# Interface substitutions in a nanobody designed against an eL8/eL30/eS12/Gadd45 domain protein

The target, a ribosomal protein eL8/eL30/eS12/Gadd45 domain-containing protein from an Acholeplasmataceae bacterium: MRGVLGLIQRARKLTTGTDLVINGLQKQEVYLVLVSSDASKNTKKKITDKANYYGVNILEIDDYLLNQSIGKMNVKVCGITDEGFANLLVSKKGM

The starting nanobody (VHH): EVQLVESGGGVVQPGGSLRLSCVASRILPDDSVMAWYRQTPGNQRDWLATIFSDGEGYYADSVKGRFTVSRDNAKNTVYLQMNSLRPEDTALYYCRDMMGDYWGQGTLVTVSS

This is the structural model for those sequences.
Amino acid sequence: MRGVLGLIQRARKLTTGTDLVINGLQKQEVYLVLVSSDASKNTKKKITDKANYYGVNILEIDDYLLNQSIGKMNVKVCGITDEGFANLLVSKKGM
Amino acid sequence: EVQLVESGGGVVQPGGSLRLSCVASRILPDDSVMAWYRQTPGNQRDWLATIFSDGEGYYADSVKGRFTVSRDNAKNTVYLQMNSLRPEDTALYYCRDMMGDYWGQGTLVTVSS
């Protein structure tokens, strides 16, 4: 099993890419942002500032784990577009 | 498509307990992810708990320690055991298949003196 991110991808509740995630934040369709540990400093700052502006949590995730879980290479930013899955991921990290 | 039917709701005094059931119309797949939500009038549905096919459960902070999610795969049934109920737990409770995005019709829980 690829874990929770793999399930979220199969359920089609992910969006990937900085521009699409920012678009989703603006539309209130993104409930959690994941940023790769390997994302550039500028990318991390840009997406963190946007997530904070819209009141959406952001989590940093290991680059290999992120891309392996969703069957991609080089994704640096993704957004969770389902509130239930977003809450689940935060719950797993939280405490 | 799967149909989900919740039952077990009712009226209970504060401090009481209820056990909700959610029966699926088909055998749930090995990668199924089932969840419980609740909704009060004028508000969005709130996530409460999620259970994976292996029985591992995860909870919102607001219900941790009071609510327990479980499942019986042979019966295609997911349960929510609710203990130490409070008036703010009054809501319509929904079961959801998170992978297919299917919802039940809900079962009403009222916690009142």

Numbering runs sequentially along each chain and follows no antibody scheme. Nothing here is measured in a laboratory: structures and outcomes alike are computed.

The site is mostly helical. Target Val4, Leu7, Ala11, Gly84, Phe85 and Leu88 form a nonpolar surface, bordered by charged Arg10, Lys13, Asp82 and Lys92. The starting binder covers this surface with Thr50, Phe52 and Tyr58 from CDR2 and Met98 and Met99 from CDR3, while framework Trp47 rests on target Asn87. Binder Asp31, Arg96 and Asp101 form salt bridges with target Arg10, Asp82 and Lys13, respectively.

## The binder's loops around target Leu7

The first variant, Met99→Pro, replaces a CDR3 side chain lying against target Leu7 and Ala11. Modeling suggests that the binder loses affinity. It adopts a different pose, with Pro99 against target Arg12. Proline's short, rigid ring probably cannot cover the surface that a flexible methionine reaches.

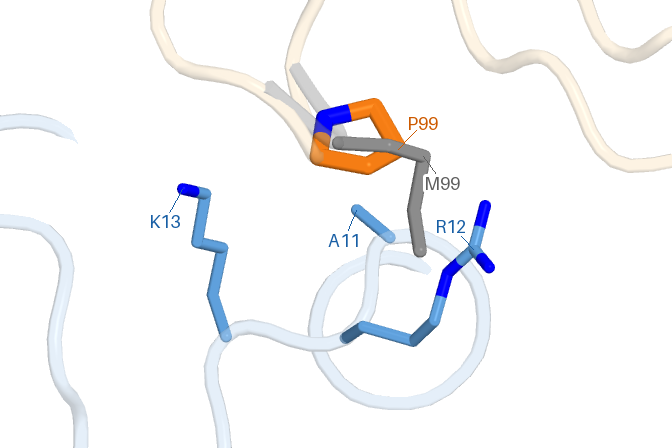
Met99→Pro with target Ala11, Arg12 and Lys13, the old binder laid onto the new pose; in close-ups the old side chain is gray, the new one orange and target residues blue. These views use one predicted model apiece and draw its polar contacts as dashes; the description keeps to bonds found in a majority of the models.

Val33→Ala shortens a CDR1 residue that only grazes target Leu7. The predicted outcome for target engagement is an improvement, and this variant becomes the running best. Ala33 makes no persistent contact here, so the contacts do not explain the gain.

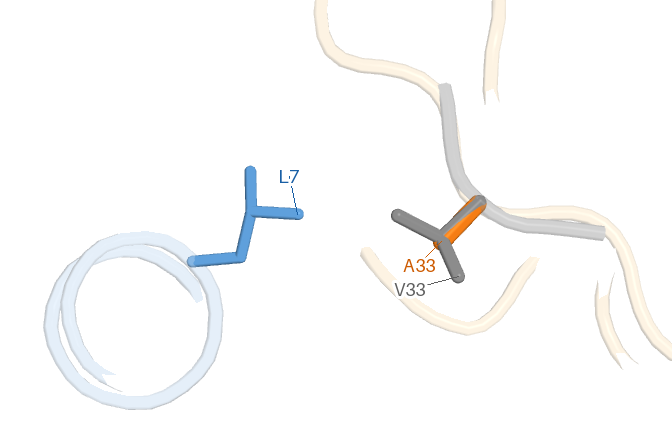
Val33→Ala with target Leu7.

Asp54→Ser removes a CDR2 charge that has no stable partner on the target. Predicted affinity turns out far lower, and Asp54 stays. The variant cannot be placed reliably on the target, a result with no evident cause in the contacts.

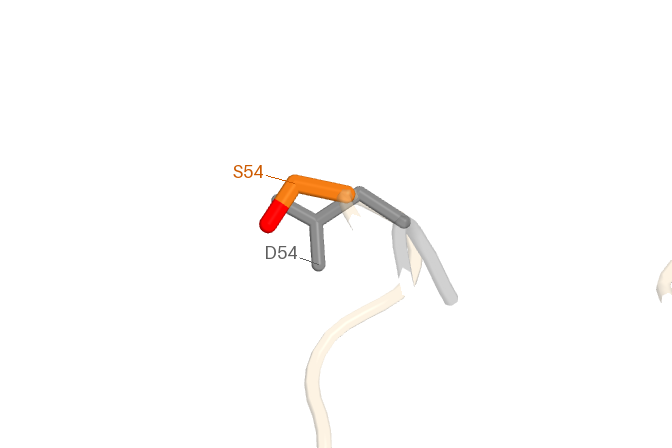
Asp54→Ser, with no target residue near enough to be drawn.

## CDR2 along target Leu88 and CDR3 beside target Asp82

Tyr58→Asn replaces a CDR2 aromatic that, in the running best, hydrogen-bonds to target Lys92 and lies against it and Met95. The substitution is computed to be roughly binding-neutral and is not kept. Asn58 preserves the hydrogen bond and touches target Leu88, while binder Glu56 gains a salt bridge with target Lys92. These contacts may offset the missing ring.

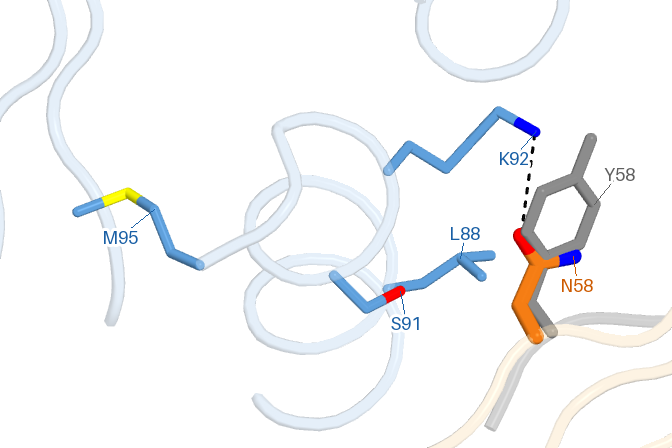
Tyr58→Asn with target Leu88, Ser91, Lys92 and Met95.

Tyr59→Leu alters the next CDR2 residue, which brushes target Ser91. Modeling suggests that the binder retains about the same affinity, and Tyr59 stays. Leu59 makes a backbone hydrogen bond to target Ser91, an interaction that needs no particular side chain.

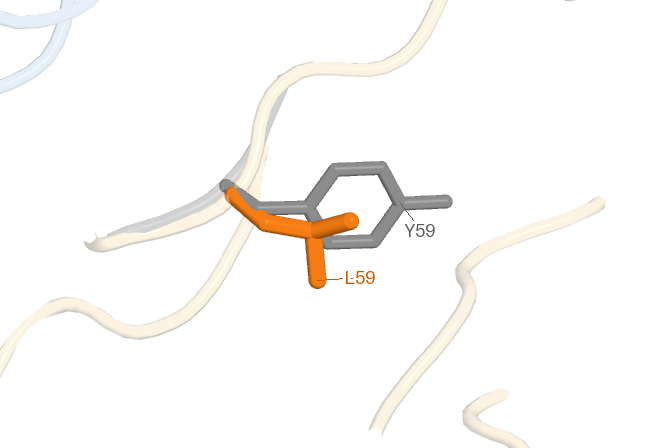
Tyr59→Leu, with no target residue within drawing range.

Arg96→Phe replaces the CDR3 residue that pairs with target Asp82 while sitting near the like charge of target Lys13. The predicted outcome is a large loss, so Arg96 remains. Phe96 only skims target Lys13, to which binder Met98 gains a backbone hydrogen bond. The salt bridge appears to be worth much more than relief from the neighboring positive charge.

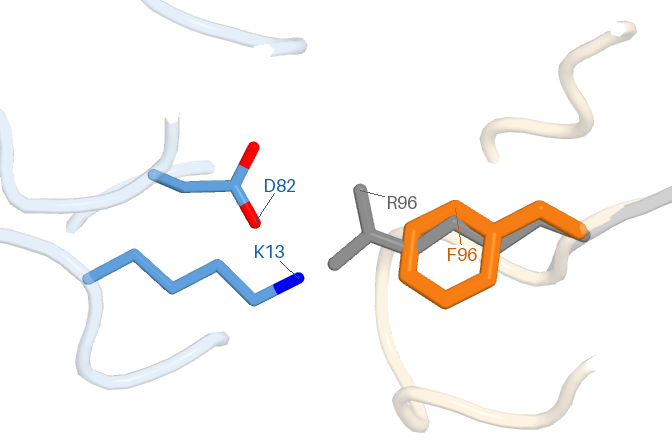
Arg96→Phe with target Lys13 and Asp82.

The next variant combines Tyr58→Trp, at the contact with target Lys92 and Met95, and Gly100→Lys, at a CDR3 position with no lasting contact. Computed affinity turns out higher, and both substitutions enter the running best. Trp58 gives up the hydrogen bond but spans target Val4, Leu88 and Lys92, and binder Phe52 gains contact with target Val4. Lys100 finds no steady partner. Broader nonpolar coverage is a plausible cause, but neither substitution is tested alone.

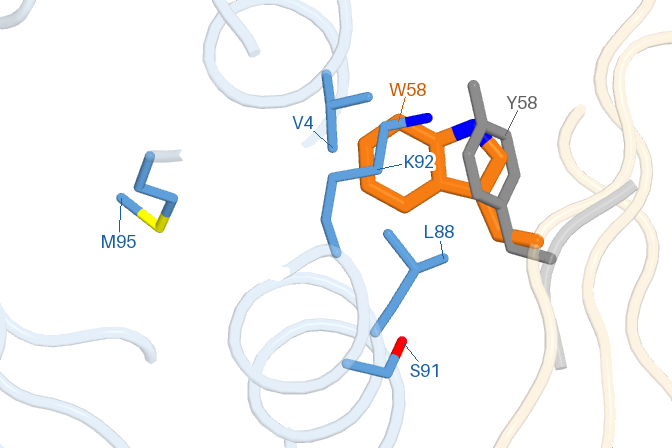
Tyr58→Trp with target Val4, Leu88, Ser91, Lys92 and Met95.

Phe52→Leu changes the CDR2 ring that sits against target Val4, Leu7 and Leu88. The substitution is predicted to hinder binding and is dropped. Leu52 only just reaches target Val4 and Leu7 and loses Leu88, suggesting that the patch needs the right shape as well as hydrophobicity.

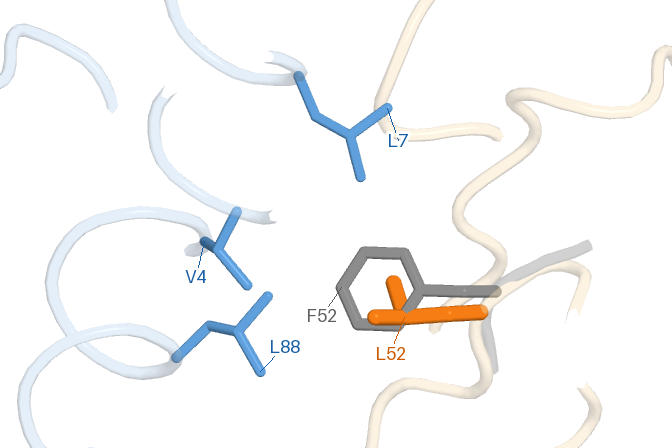
Phe52→Leu with target Val4, Leu7 and Leu88.

Asp54→Ser, at a position still without a stable partner, is next paired with Trp58→Asn, which removes the ring from target Val4, Leu88 and Lys92. Modeling suggests that the binder loses affinity, and neither is kept. Ser54 makes no lasting contact, Asn58 touches target Leu88 and hydrogen-bonds to Lys92, and binder Asp101 is no longer close to target Asp82. Either substitution could be responsible. The loss is milder than with Asp54→Ser alone, so that substitution's effect may depend on the surrounding sequence.

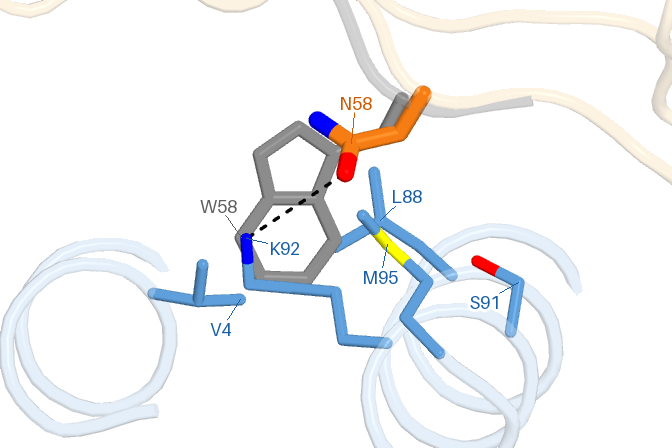
Trp58→Asn with target Val4, Leu88, Ser91, Lys92 and Met95.

Arg96→Leu puts an aliphatic side chain in place of the arginine paired with target Asp82. The computed outcome for engagement is a large loss, and the running best stands. No dependable binding arrangement emerges. Like phenylalanine, leucine cannot form the salt bridge, which is the likely problem.

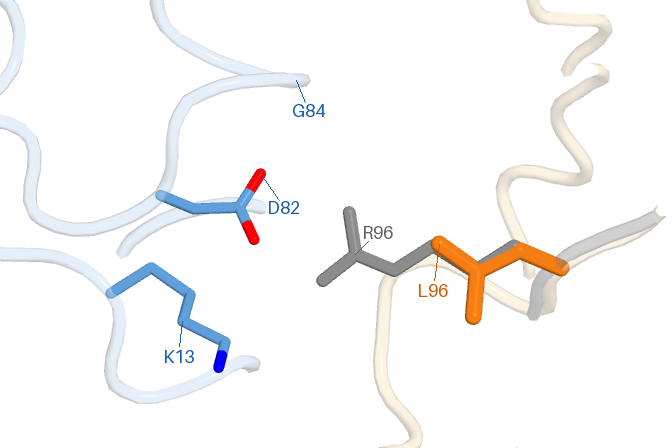
Arg96→Leu with target Lys13, Asp82 and Gly84, the variant laid onto the earlier design's pose.

Phe52→Trp and Trp58→Met together change both CDR2 rings, which between them cover target Val4, Leu7, Leu88 and Lys92. Predicted affinity turns out far lower, and both are discarded. The binder's placement becomes uncertain. Crowding at position 52 or lost coverage at 58 could contribute, but the two cannot be separated.

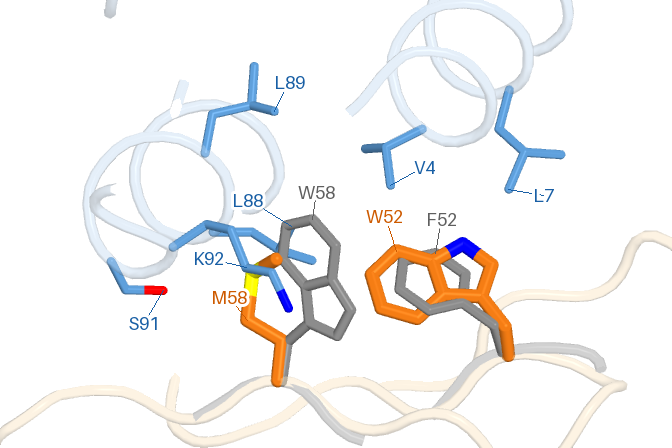
Phe52→Trp and Trp58→Met with target Val4, Leu7, Leu88, Leu89, Ser91 and Lys92, the variant laid onto the earlier design's pose.

## Target Arg10, Lys13 and the adjoining nonpolar surface

Asp31→Tyr removes the CDR1 carboxylate that forms a salt bridge with target Arg10. The substitution is predicted to help binding and joins the running best. Tyr31 has no persistent target contact, but binder Asp30 takes over the salt bridge and Ser32 adds a hydrogen bond to the same arginine. The benefit thus seems indirect, arising from a loop arrangement that holds target Arg10 better.

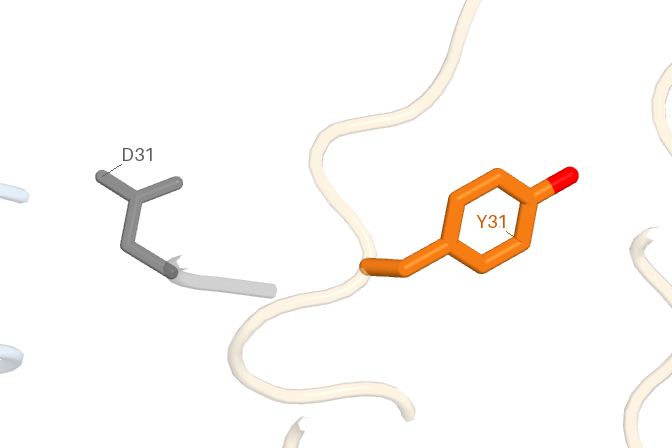
Asp31→Tyr, the old binder laid onto the new pose, with no target residue near enough to be drawn.

Phe52→Gln and Tyr59→Ile replace the ring on target Val4, Leu7 and Leu88 and the light contact with target Ser91. Modeling suggests that the binder loses much of its affinity, and neither is retained. The variant has no reliable placement. Polar glutamine on a nonpolar patch is the likelier cause, since position 59 tolerates leucine, though this pair does not isolate it.

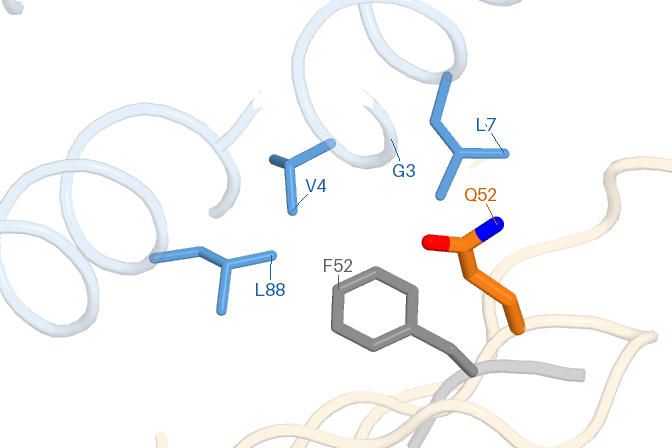
Phe52→Gln with target Gly3, Val4, Leu7 and Leu88.

Ser32→Asn enlarges the CDR1 residue that now hydrogen-bonds to target Arg10. The predicted outcome is a large loss, so Ser32 stays. Asn32 lies against target Leu7 instead, and binder Asp30 loses its salt bridge. The larger side chain probably disturbs the arrangement that lets both residues reach the arginine.

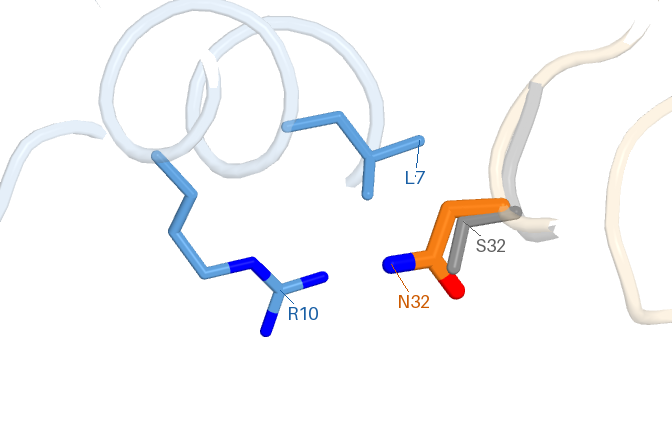
Ser32→Asn with target Leu7 and Arg10.

Asp101→Glu lengthens the CDR3 acid that pairs with target Lys13 and lies near target Asp82. Computed affinity turns out far lower, and Asp101 is kept. Glu101 loses the salt bridge but remains near the like charge, and binder Trp47 loses contact with target Asn87. One extra methylene apparently misplaces the carboxylate.

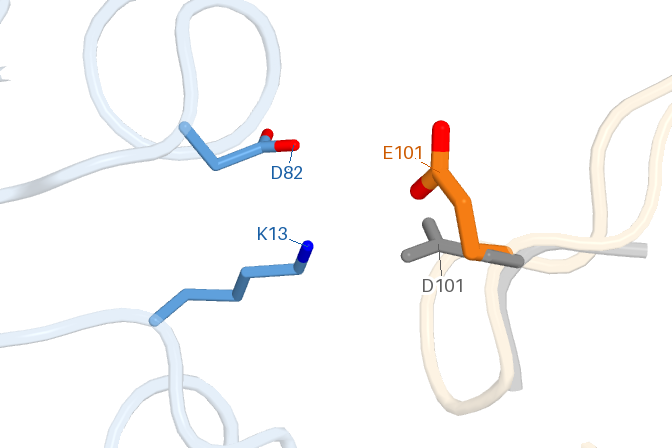
Asp101→Glu with target Lys13 and Asp82.

Arg96→His puts a shorter, mostly uncharged side chain at the salt bridge with target Asp82. The substitution is predicted to hinder binding severely and is dropped. The binder takes a different pose, in which His96 has no stable contact. Polarity alone does not seem to replace arginine's charge and reach.

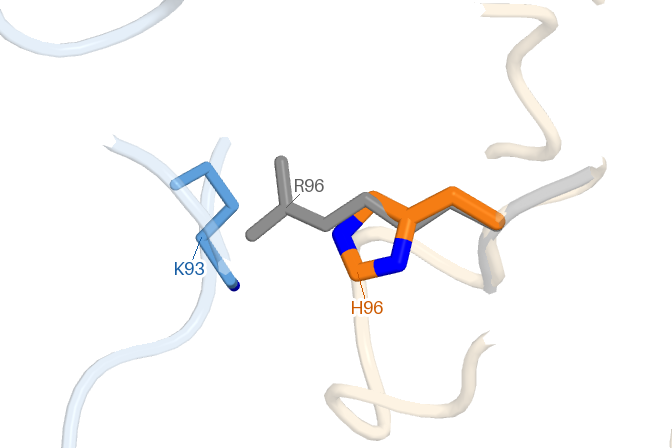
Arg96→His with target Lys93, the old binder laid onto the new pose.

Asp30→Trp and Ser32→Glu replace both CDR1 partners of target Arg10. Modeling suggests that the binder loses affinity, and the running best is unchanged. Trp30 makes no lasting contact, while Glu32 forms a salt bridge with target Arg10 and touches Leu7. The relocated bridge may not make up for the original pair, although the share of each substitution is unknown.

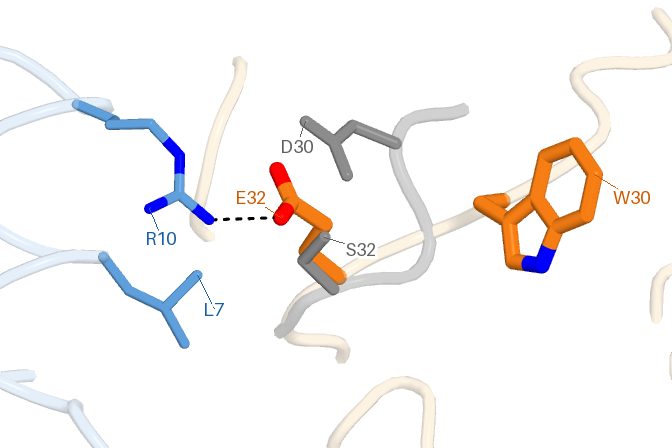
Ser32→Glu and Asp30→Trp with target Leu7 and Arg10.

Thr50→Val swaps a hydroxyl for a methyl group on a CDR2 residue resting against target Leu88. The predicted outcome for engagement is a loss, and Thr50 stays. Val50 still touches target Leu88, but binder Phe52 loses that contact and Trp47 leaves target Asn87 and Ser91. Binder Phe52 and Trp58 now meet target Arg2, with which Asp54 forms a salt bridge. The threonine may help keep its neighbors seated along the helix.

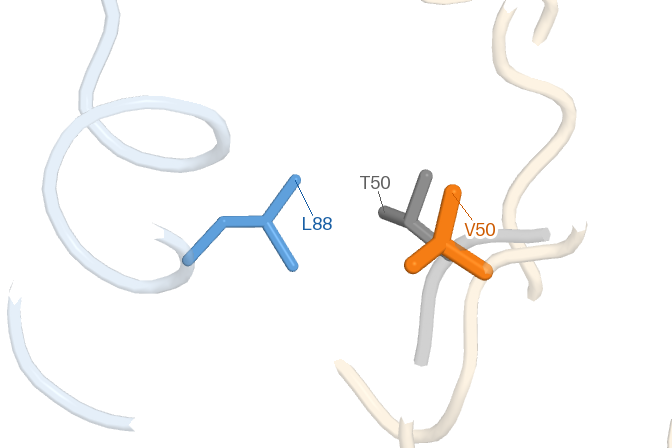
Thr50→Val with target Leu88.

## The resulting interface

The best design overall carries Asp31→Tyr, Val33→Ala, Tyr58→Trp and Gly100→Lys: EVQLVESGGGVVQPGGSLRLSCVASRILPDYSAMAWYRQTPGNQRDWLATIFSDGEGWYADSVKGRFTVSRDNAKNTVYLQMNSLRPEDTALYYCRDMMKDYWGQGTLVTVSS

Its predicted binding is far better than that of the starting design, and its interface is modeled with confidence. In this complex, binder Ala33 contacts target Phe85, and Trp47 lies along target Gly84, Asn87, Leu88 and Ser91.

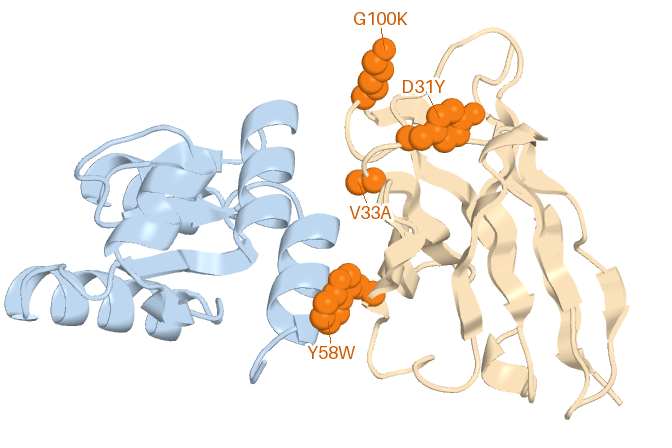
The whole final complex, with the target pale blue, the binder pale orange and side chains that differ from the start as orange spheres.

## What the target favors in a binder

On the nonpolar surface, the predictions favor phenylalanine at binder position 52 against target Val4, Leu7 and Leu88, threonine at 50 and a small residue at 33. Met99 supplies flexible coverage of target Leu7 and Ala11. Tryptophan at 58 suits target Leu88 and Lys92, although its benefit appears only together with Lys100. Binder Trp47 and Met98 also carry the interface but are never varied.

At the charged rim, the predictions favor precisely placed partners: binder Arg96 for target Asp82, Asp101 for target Lys13, and Asp30 with Ser32 for target Arg10, an arrangement that appears with Tyr31. They disfavor uncharged residues at 96, a longer acid at 101, asparagine at 32, proline at 99, valine at 50 and leucine at 52. Serine at 54 is also best avoided, although the contacts do not show why.